The target is a TIGR03667 family PPOX class F420-dependent oxidoreductase from unclassified Chloroflexota.

Target sequence: MSEKLEKRLQEEAICWLTTVRQDGLPQPTPVWFLWQEGIFLIYSQPHARKVRNIRANPRVAINLNSDEWSNEVAIFYGRASLDFQPTPAHQVEAYLAKYRQGVADLGITPEEMAGEYSTAIWVVPDFVREE

Starting antibody Fv, with the heavy and light chains each numbered sequentially: VH: QVQLVQSGAEVKKPGSSVKVSCKASGYPFGYYGINWVRQAPGQGLEWMGRIFALPNFTDYNGKFKGRVTITADKSTSTAYMELSSLRSEDTAVYYCARIYYKNYALLYWGQGTLVTVSS VL: DIVMTQTPLSLPVTPGEPASISCRSSKSLLDSYGSSRLYWYLQKPGQSPQLLIYQVSKRASGVPDRFSGSGSGTDFTLKISRVEAEDVGVYYCAQGVNYRFTFGGGTKVEIK

Co-folded model of the target and the binder:
């Protein structure tokens, strides 16, 4: 994996998490994420569809936005796991540092964000497509 | 403050195993990786592997394949490195270390654990 | 694995004089974003390694400005403009691509 992609993962605010419904329908959703030492950390509402999908099928994909001409392709395939009692997002220093301004722009406190998004999704990639 | 405190020195016979502990404090354990690095007397540093306790991900230096096992106990915030089939060349100081999230350098180091392998 | 080769192995210095340490990687540590995973550490006698330089040229907190890093691609240099007695120890370059670390063989800096 290139250093360019590592920097994008550090800096970009959203990625697209695709989960699969029990009937096979893939469902991409935009999420905030932390790229932490080769692993994705995502905080979600506990009853979100992506959480229900992962309970039934832990296979997921993650892609970043690309530019207008698709010159910046990054797609990760892997497995997700759920933690329903995570360390709250605002107590994970790297996560808070990345999103403090975004939380403030939404007009809420970090504590309020952590209370709303109280389920952690960990994604361990096992394959990366980079172009 | 981030601290990594390691178990005490060990003297081992060839063919046995050693398990070194690294107790972490000052951060949410399992949200950052614990790395193991060793240093033989008068020699350089050698990365052995790492554990990310959540989601229990390990990554090993292939040089130690089959002899090293890195584990973690989230309830005690402690990582372990077990090296089996010890040889005299495994005599070294063993360090645990954690990255700093802003630059990904190994910034926080334990005090080191001397393991001496002699017959 | 990316092999890091350091020269010299031993560097006796007179206090107040400059010192220079070279590090070569077996593969390019491409620096297209200024975020190459190239580090320099100092291990003082009896201590754990301490970070001096990250991202090729950025000084870690509390590191004096007499330490400077440079380089690109496969060739990197640590310079000490005026060596002080407290600078003795073993210097290591390291890379951390994909969160897998490899270290140079070390350069022992000592007062002659």
């Amino acid at each position: 994996m290139s250093e360019k992609l590592e920097k994008r993962l550090q800096e970009e605010a959203i990625c697209w998490l695709t989960t699969v419904r029990q009937d096979g329908l893939p469902q991409p959703t935009p999420v905030w994420f932390l790229w932490q030492e080769g692993i994705f950390l995502i905080y979600s509402q506990p009853h979100a569809r992506k959480v229900r999908n992962i309970r039934a099928n832990p296979r997921v994909a993650i892609n970043l936005n690309s530019d207008e001409w698709s010159n910046e392709v990054a797609i990760f395939y892997g497995r997700a796991s759920l933690d329903f009692q995570p360390t709250p997002a605002h107590q994970v220093e790297a996560y808070l540092a990345k999103y403090r301004q975004g939380v403030a722009d939404l007009g809420i406190t970090p504590e309020e964000m952590a209370g709303e998004y109280s389920t952690a999704i960990w994604v361990v990639p096992d394959f990366v497509r980079e172009e | 403050q981030v601290q990594l405190v390691q178990s005490g020195a060990e003297v081992k016979k060839p063919g046995s195993s050693v398990k070194v502990s690294c107790k972490a404090s000052g951060y949410p354990f399992g949200y950052y990786g614990i790395n193991w690095v060793r240093q033989a007397p008068g020699q350089g540093l050698e990365w052995m592997g790492r554990i990310f306790a959540l989601p229990n991900f390990t990554d090993y230096n292939g040089k130690f394949k089959g002899r090293v096992t890195i584990t973690a106990d989230k309830s005690t915030s402690t990582a372990y490195m077990e090296l089996s089939s010890l040889r005299s060349e495994d005599t070294a100081v063993y360090y645990c270390a954690r990255i700093y999230y802003k630059n990904y350098a190994l910034l926080y180091w334990g005090q080191g654990t001397l393991v001496t392998v002699s017959s | 694995d990316i092999v890091m080769t350091q020269t010299p192995l031993s560097l006796p210095v007179t206090p107040g004089e400059p010192a220079s340490i070279s590090c070569r990687s077996s593969k390019s540590l491409l620096d297209s974003y200024g975020s190459s995973r190239l580090y320099w550490y100092l291990q003082k006698p009896g201590q754990s390694p301490q970070l001096l330089i990250y991202q090729v040229s950025k000084r870690a907190s509390g590191v004096p400005d007499r330490f400077s890093g440079s380089g690109s691609g496969t060739d990197f240099t640590l310079k000490i403009s005026r060596v002080e007695a407290e600078d003795v120890g073993v210097y290591y370059c390291a890379q951390g691509v994909n969160y897998r670390f490899t270290f140079g063989g070390g350069t022992k800096v000592e007062i002659k």

Nothing here is measured: all structures and effects on binding are computed predictions.

With heavy glycine 33 to alanine and light leucine 30 to alanine, the binder is predicted to hold the target more firmly. Heavy Ala33, in CDR-H1, keeps the backbone hydrogen bond that glycine makes to Glu37 in a target loop. Light position 30, in CDR-L1, has no consistent target contact as either residue. Elsewhere, light Tyr33 leaves target Lys7 and light Arg37 loses its salt bridge to target Glu3, so the contacts do not explain the gain. Alanine may steady the backbone of CDR-H1, but neither mutation is tested alone. Both enter the parent sequence, the running best from which each mutant is made.

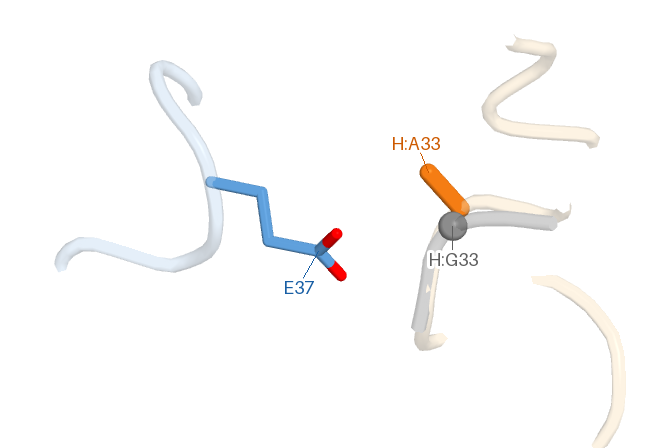
Heavy glycine 33 to alanine beside target Glu37, with the old residue in gray, the new one in orange and the target in blue. The close-ups each come from a single predicted structure, whose polar contacts are dashed; the text counts only contacts that most of the models share.

The CDR-H2 mutation heavy proline 55 to asparagine greatly weakens predicted binding. Pro55 lies against target Ile39, Trp122 and Val124, a hydrophobic patch on the strands, whereas Asn55 only grazes Ile39 and Val124. Heavy Phe52 also comes off target Trp122, and light Arg37 no longer packs against target Glu6. A polar amide is probably a poor cover for this patch, and losing the rigid proline ring may loosen the loop that positions Phe52. The parent sequence keeps proline.

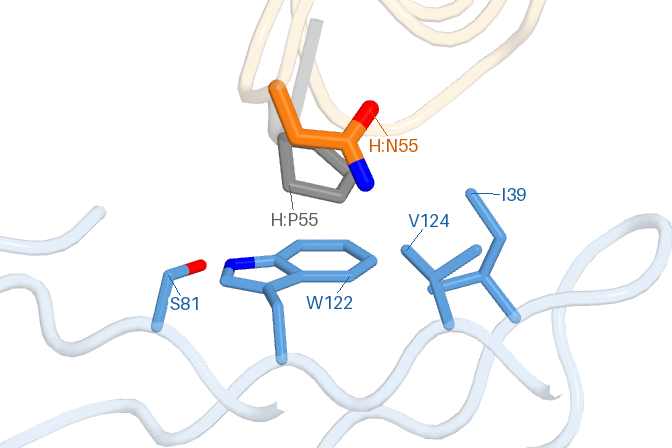
Heavy proline 55 to asparagine, with target Ile39, Ser81, Trp122 and Val124.

For the mutant combining heavy phenylalanine 52 to leucine and heavy tyrosine 104 to phenylalanine, the modelled grip is about as tight as before. In CDR-H2, Phe52 spans target Gln36, Glu37, Ile39 and Trp122, while Leu52 reaches only Ile39. In CDR-H3, Phe104 still rests on target Gln10 but lacks the hydroxyl for tyrosine's hydrogen bond. Heavy Pro55 loses target Val124, light Tyr99 loses its hydrogen bond to target Trp35, and light Tyr33 regains target Lys7. These losses cost less than the contacts would suggest, perhaps because both replacements remain bulky and hydrophobic. Neither is carried forward.

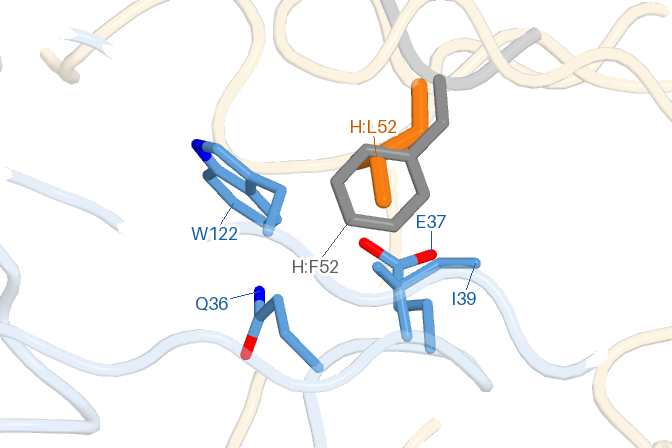
Heavy phenylalanine 52 to leucine, with target Gln36, Glu37, Ile39 and Trp122.

Binding is computed for heavy tyrosine 32 to histidine, and the mutation helps. In the parent sequence, this CDR-H1 tyrosine leans on target Gln36. His32 instead forms a hydrogen bond to target Glu37, and light Tyr33 recovers its contact with target Lys7. The smaller imidazole ring plausibly puts a donor where the glutamate can use it, adding to the backbone bond from neighbouring heavy Ala33. His32 joins the parent sequence.

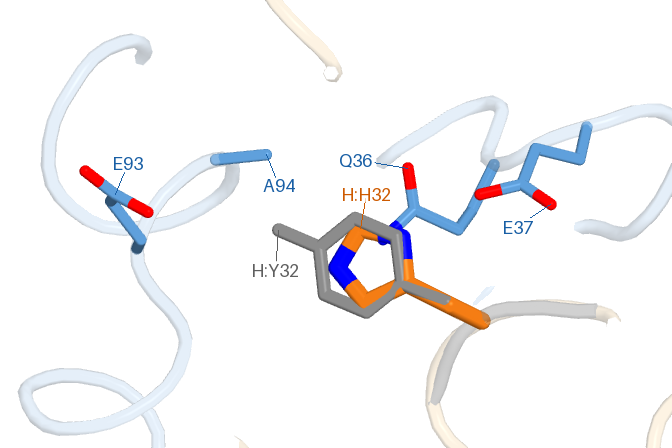
Heavy tyrosine 32 to histidine, with target Gln36, Glu37, Glu93 and Ala94.

With light tyrosine 33 to lysine, the binder is expected to hold the target about as firmly. The CDR-L1 tyrosine lies along target Lys4 and Lys7, near the N-terminus, while the new lysine only brushes Lys7. Removing the ring and placing a positive charge near these lysines has little effect, which suggests that this contact contributes little. The parent sequence is unchanged.

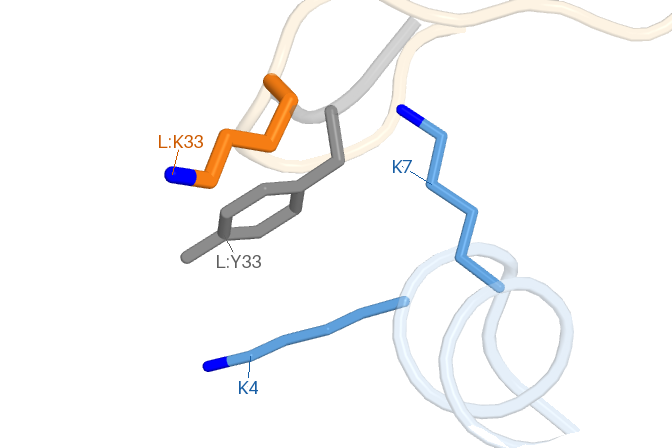
Light tyrosine 33 to lysine, with target Lys4 and Lys7.

Also in CDR-L1, light arginine 37 to glutamine leaves predicted binding essentially as it is. Arg37 packs against target Glu6 and forms a salt bridge with it, whereas neutral Gln37 makes only glancing contact with target Glu3 and Glu6. Salt bridges on a protein surface often gain little over the interactions each charge has with water, and that may be the case here. Arg37 stays.

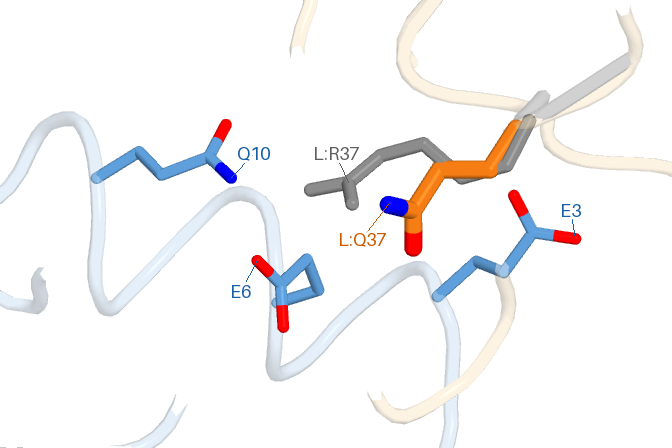
Light arginine 37 to glutamine, with target Glu3, Glu6 and Gln10.

The heavy phenylalanine 52 to threonine mutant has a far looser predicted grip than the parent sequence. Thr52 retains target Ile39 but gives up Gln36, Glu37 and Trp122. Leucine loses the same partners without an evident penalty in the earlier double mutant, so the lost contacts alone do not explain the drop. The likely difference is that leucine still fills much of the space with hydrocarbon, while threonine is short and partly polar. The mutation is dropped.

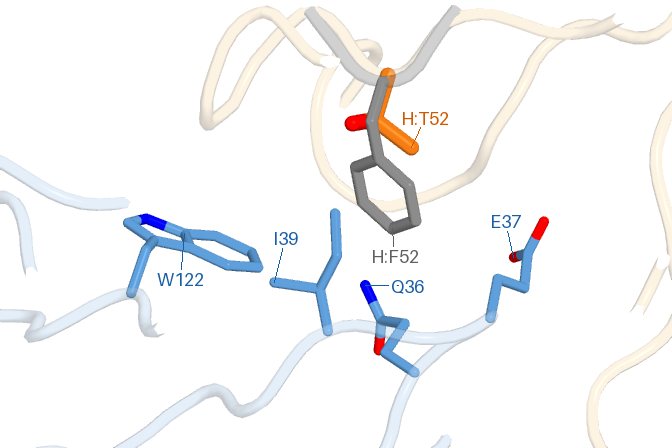
Heavy phenylalanine 52 to threonine, with target Gln36, Glu37, Ile39 and Trp122.

Binding is modelled for heavy isoleucine 99 to valine, which neither helps nor hurts appreciably. This CDR-H3 residue sits against target Glu37 in both forms. Valine keeps the branched shape and is shorter by a carbon that the contact apparently does not need. The parent sequence retains Ile99.

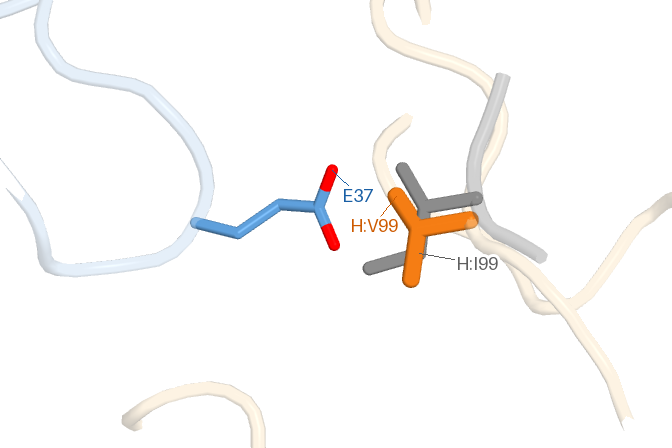
Heavy isoleucine 99 to valine, with target Glu37.

With heavy leucine 54 to threonine and light aspartate 31 to asparagine, the binder's predicted hold is about as firm as before. Heavy Thr54, in CDR-H2, meets target Trp122 as leucine does. In CDR-L1, light Asp31 places a negative charge near target Glu3, and Asn31 replaces that repulsion with packing and a hydrogen bond. The chemistry looks favorable, yet the pair brings no clear gain. Either both effects are small or they offset each other, and neither mutation is kept.

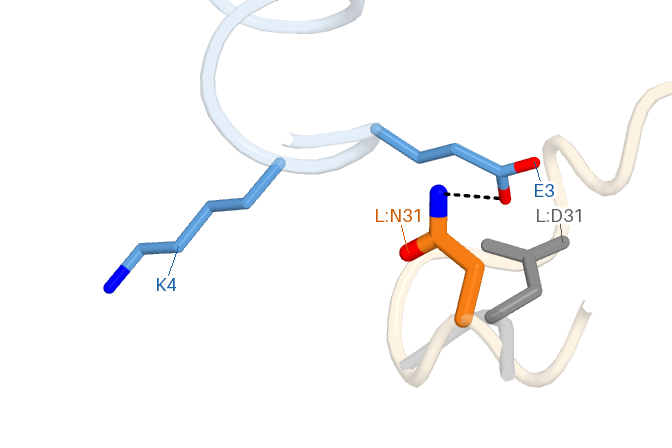
Light aspartate 31 to asparagine, with target Glu3 and Lys4.

In CDR-H3, heavy isoleucine 99 to leucine leaves computed binding much as it is. Moving the branch along the side chain preserves the contact with target Glu37. Taken with the valine mutant, this suggests that the site accepts aliphatic residues without much regard to their exact shape. Ile99 again remains.

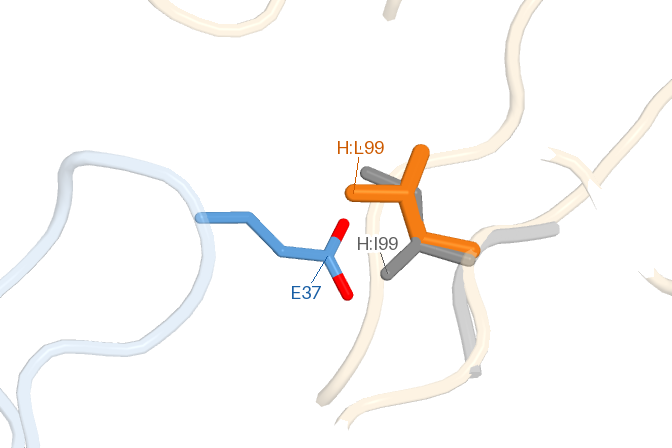
Heavy isoleucine 99 to leucine, with target Glu37.

The heavy leucine 54 to alanine mutant's modelled grip is tighter than before. Ala54 still touches target Trp122, and the only other contact change is that heavy Pro55 loses target Val124, so no new interaction accounts for the gain. A methyl group may let CDR-H2 settle against the indole ring with less crowding. That would fit the lack of improvement with the branched threonine, although threonine is seen only alongside another mutation. Ala54 enters the parent sequence.

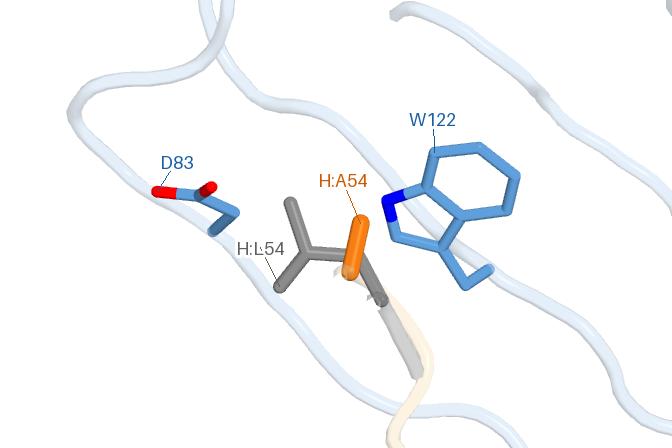
Heavy leucine 54 to alanine, with target Asp83 and Trp122.

Binding is computed for light tyrosine 33 to asparagine, which makes little difference either way. In the current parent sequence Tyr33 rests on target Lys4, while the shorter Asn33 leaves it and only skims target Lys7. As with lysine at this position, the aromatic ring appears dispensable. The mutation is not adopted.

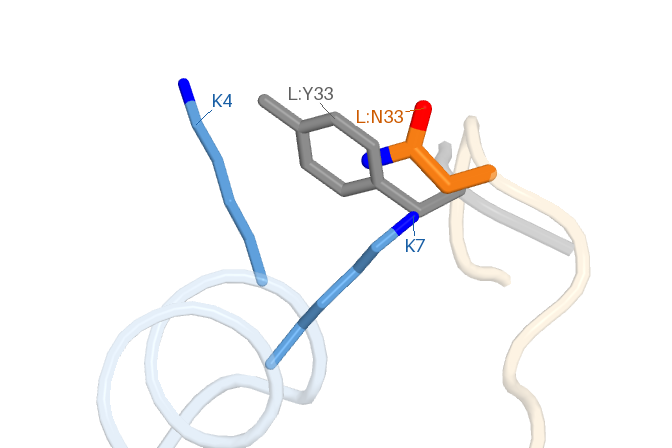
Light tyrosine 33 to asparagine, with target Lys4 and Lys7.

With heavy phenylalanine 52 to aspartate, the binder is predicted to hold the target far less firmly. Phe52 covers target Gln36, Glu37, Ile39 and Trp122, but the mutant cannot be placed reliably on the target, so its contacts are unknown. In the parent's binding orientation, aspartate would put a short, charged side chain against a hydrophobic patch and near the like charge of Glu37, which is a plausible cause. Phe52 is retained.

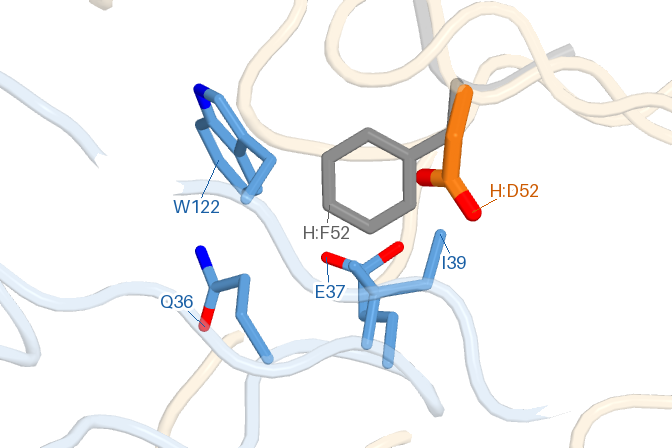
Heavy phenylalanine 52 to aspartate, overlaid on the parent's pose, with target Gln36, Glu37, Ile39 and Trp122.

The CDR-H3 mutation heavy tyrosine 104 to valine leaves expected binding about level. Tyr104 both packs against and hydrogen bonds to target Gln10, which Val104 scarcely reaches. The earlier mutant containing phenylalanine hints that the hydroxyl is unnecessary, and this one suggests the same of the ring. The parent sequence keeps Tyr104.

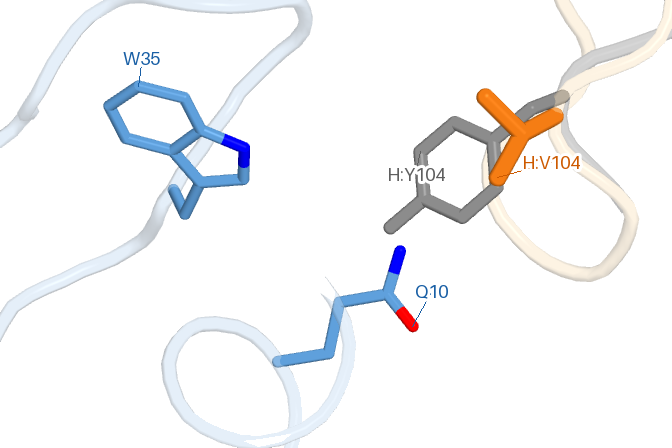
Heavy tyrosine 104 to valine, with target Gln10 and Trp35.

For the mutant pairing heavy tyrosine 101 to leucine with light serine 35 to isoleucine, the predicted grip is looser than before. Heavy Tyr101, in CDR-H3, lies across Glu93, Ala94 and Ala97 on a target helix, and Leu101 abandons these for target Gln36 and Glu37. In CDR-L1, light Ser35 hardly meets target Glu3, while Ile35 packs against Glu3 and Lys7. The small alanines offer a surface that suits a flat ring, so losing that cover is a plausible cause. However, the isoleucine also puts hydrocarbon among charged residues, and the effects cannot be separated. Both mutations are dropped.

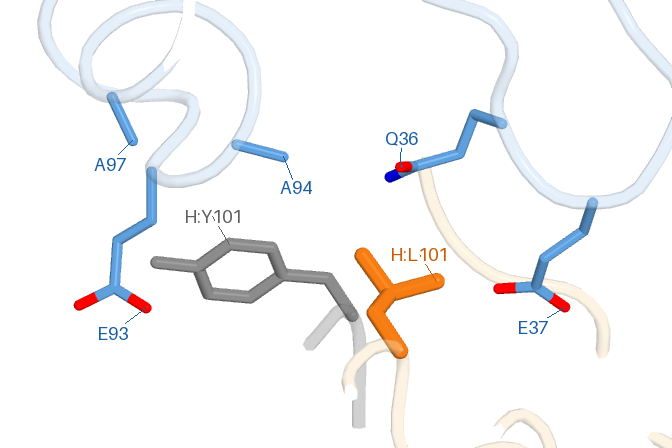
Heavy tyrosine 101 to leucine, with target Gln36, Glu37, Glu93, Ala94 and Ala97.

Binding is modelled for light tyrosine 99 to asparagine, which neither clearly helps nor hurts. Tyr99, in CDR-L3, hydrogen bonds to target Glu6 and Trp35 and lies against Glu6, Glu37 and Gly38. Asn99 keeps only the Glu37 contact, while light Tyr33 gains a backbone hydrogen bond to target Lys7. That bond may compensate, or the contacts of Tyr99 may be worth less than they appear. The parent sequence is unchanged.

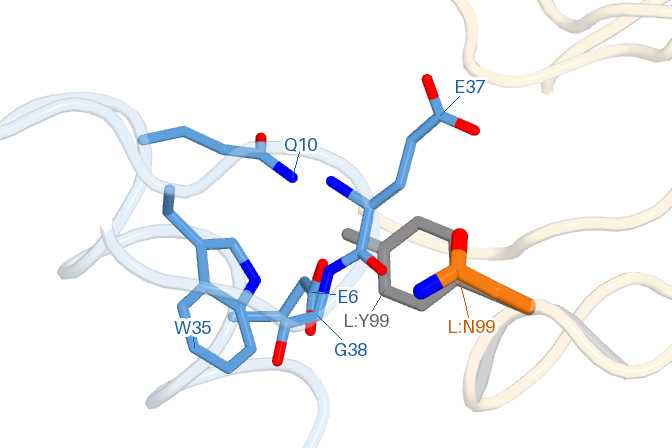
Light tyrosine 99 to asparagine, with target Glu6, Gln10, Trp35, Glu37 and Gly38.

The best design overall carries heavy tyrosine 32 to histidine, heavy glycine 33 to alanine, heavy leucine 54 to alanine and light leucine 30 to alanine. Its predicted binding is far better than that of the starting antibody, and its interface is modelled with confidence.

Final sequence: VH: QVQLVQSGAEVKKPGSSVKVSCKASGYPFGYHAINWVRQAPGQGLEWMGRIFAAPNFTDYNGKFKGRVTITADKSTSTAYMELSSLRSEDTAVYYCARIYYKNYALLYWGQGTLVTVSS VL: DIVMTQTPLSLPVTPGEPASISCRSSKSLADSYGSSRLYWYLQKPGQSPQLLIYQVSKRASGVPDRFSGSGSGTDFTLKISRVEAEDVGVYYCAQGVNYRFTFGGGTKVEIK

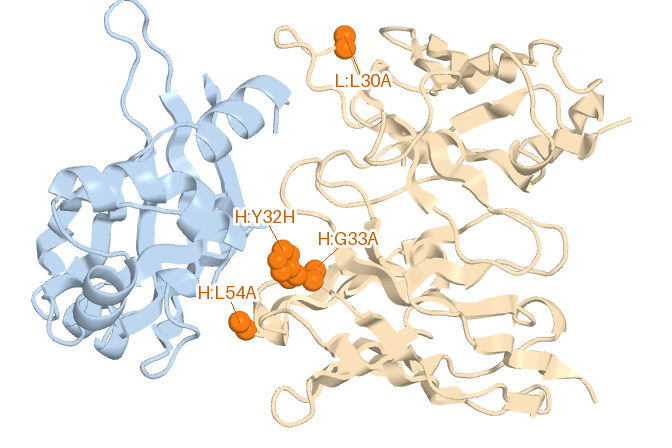
The whole final complex, with the target in pale blue, the binder in pale orange and the side chains that differ from the start as orange spheres.

The predictions favor a binder whose heavy chain covers the hydrophobic patch at target Ile39 and Trp122 and offers hydrogen bonds to target Glu37. On the patch, this means a large hydrophobic residue at heavy 52, the rigid proline at heavy 55 and a small alanine at heavy 54. Around Glu37, they favor histidine at heavy 32 beside the backbone bond from heavy 33, where alanine is supported only in combination with light Ala30. Isoleucine, valine and leucine all serve at heavy 99. Heavy Tyr101 appears worth keeping against the target helix at Ala94 and Ala97, though the evidence is a double mutant. Heavy Pro28, Tyr31, Arg50 and Phe57 also contact the target, but their importance is untested.

Contacts with the target's N-terminal helix seem more forgiving: heavy 104 and light 31, 33, 37 and 99 accept the replacements tried with little predicted gain or loss. What the predictions most strongly disfavor is a small polar or acidic side chain at heavy 52, or a polar amide in place of the proline at heavy 55.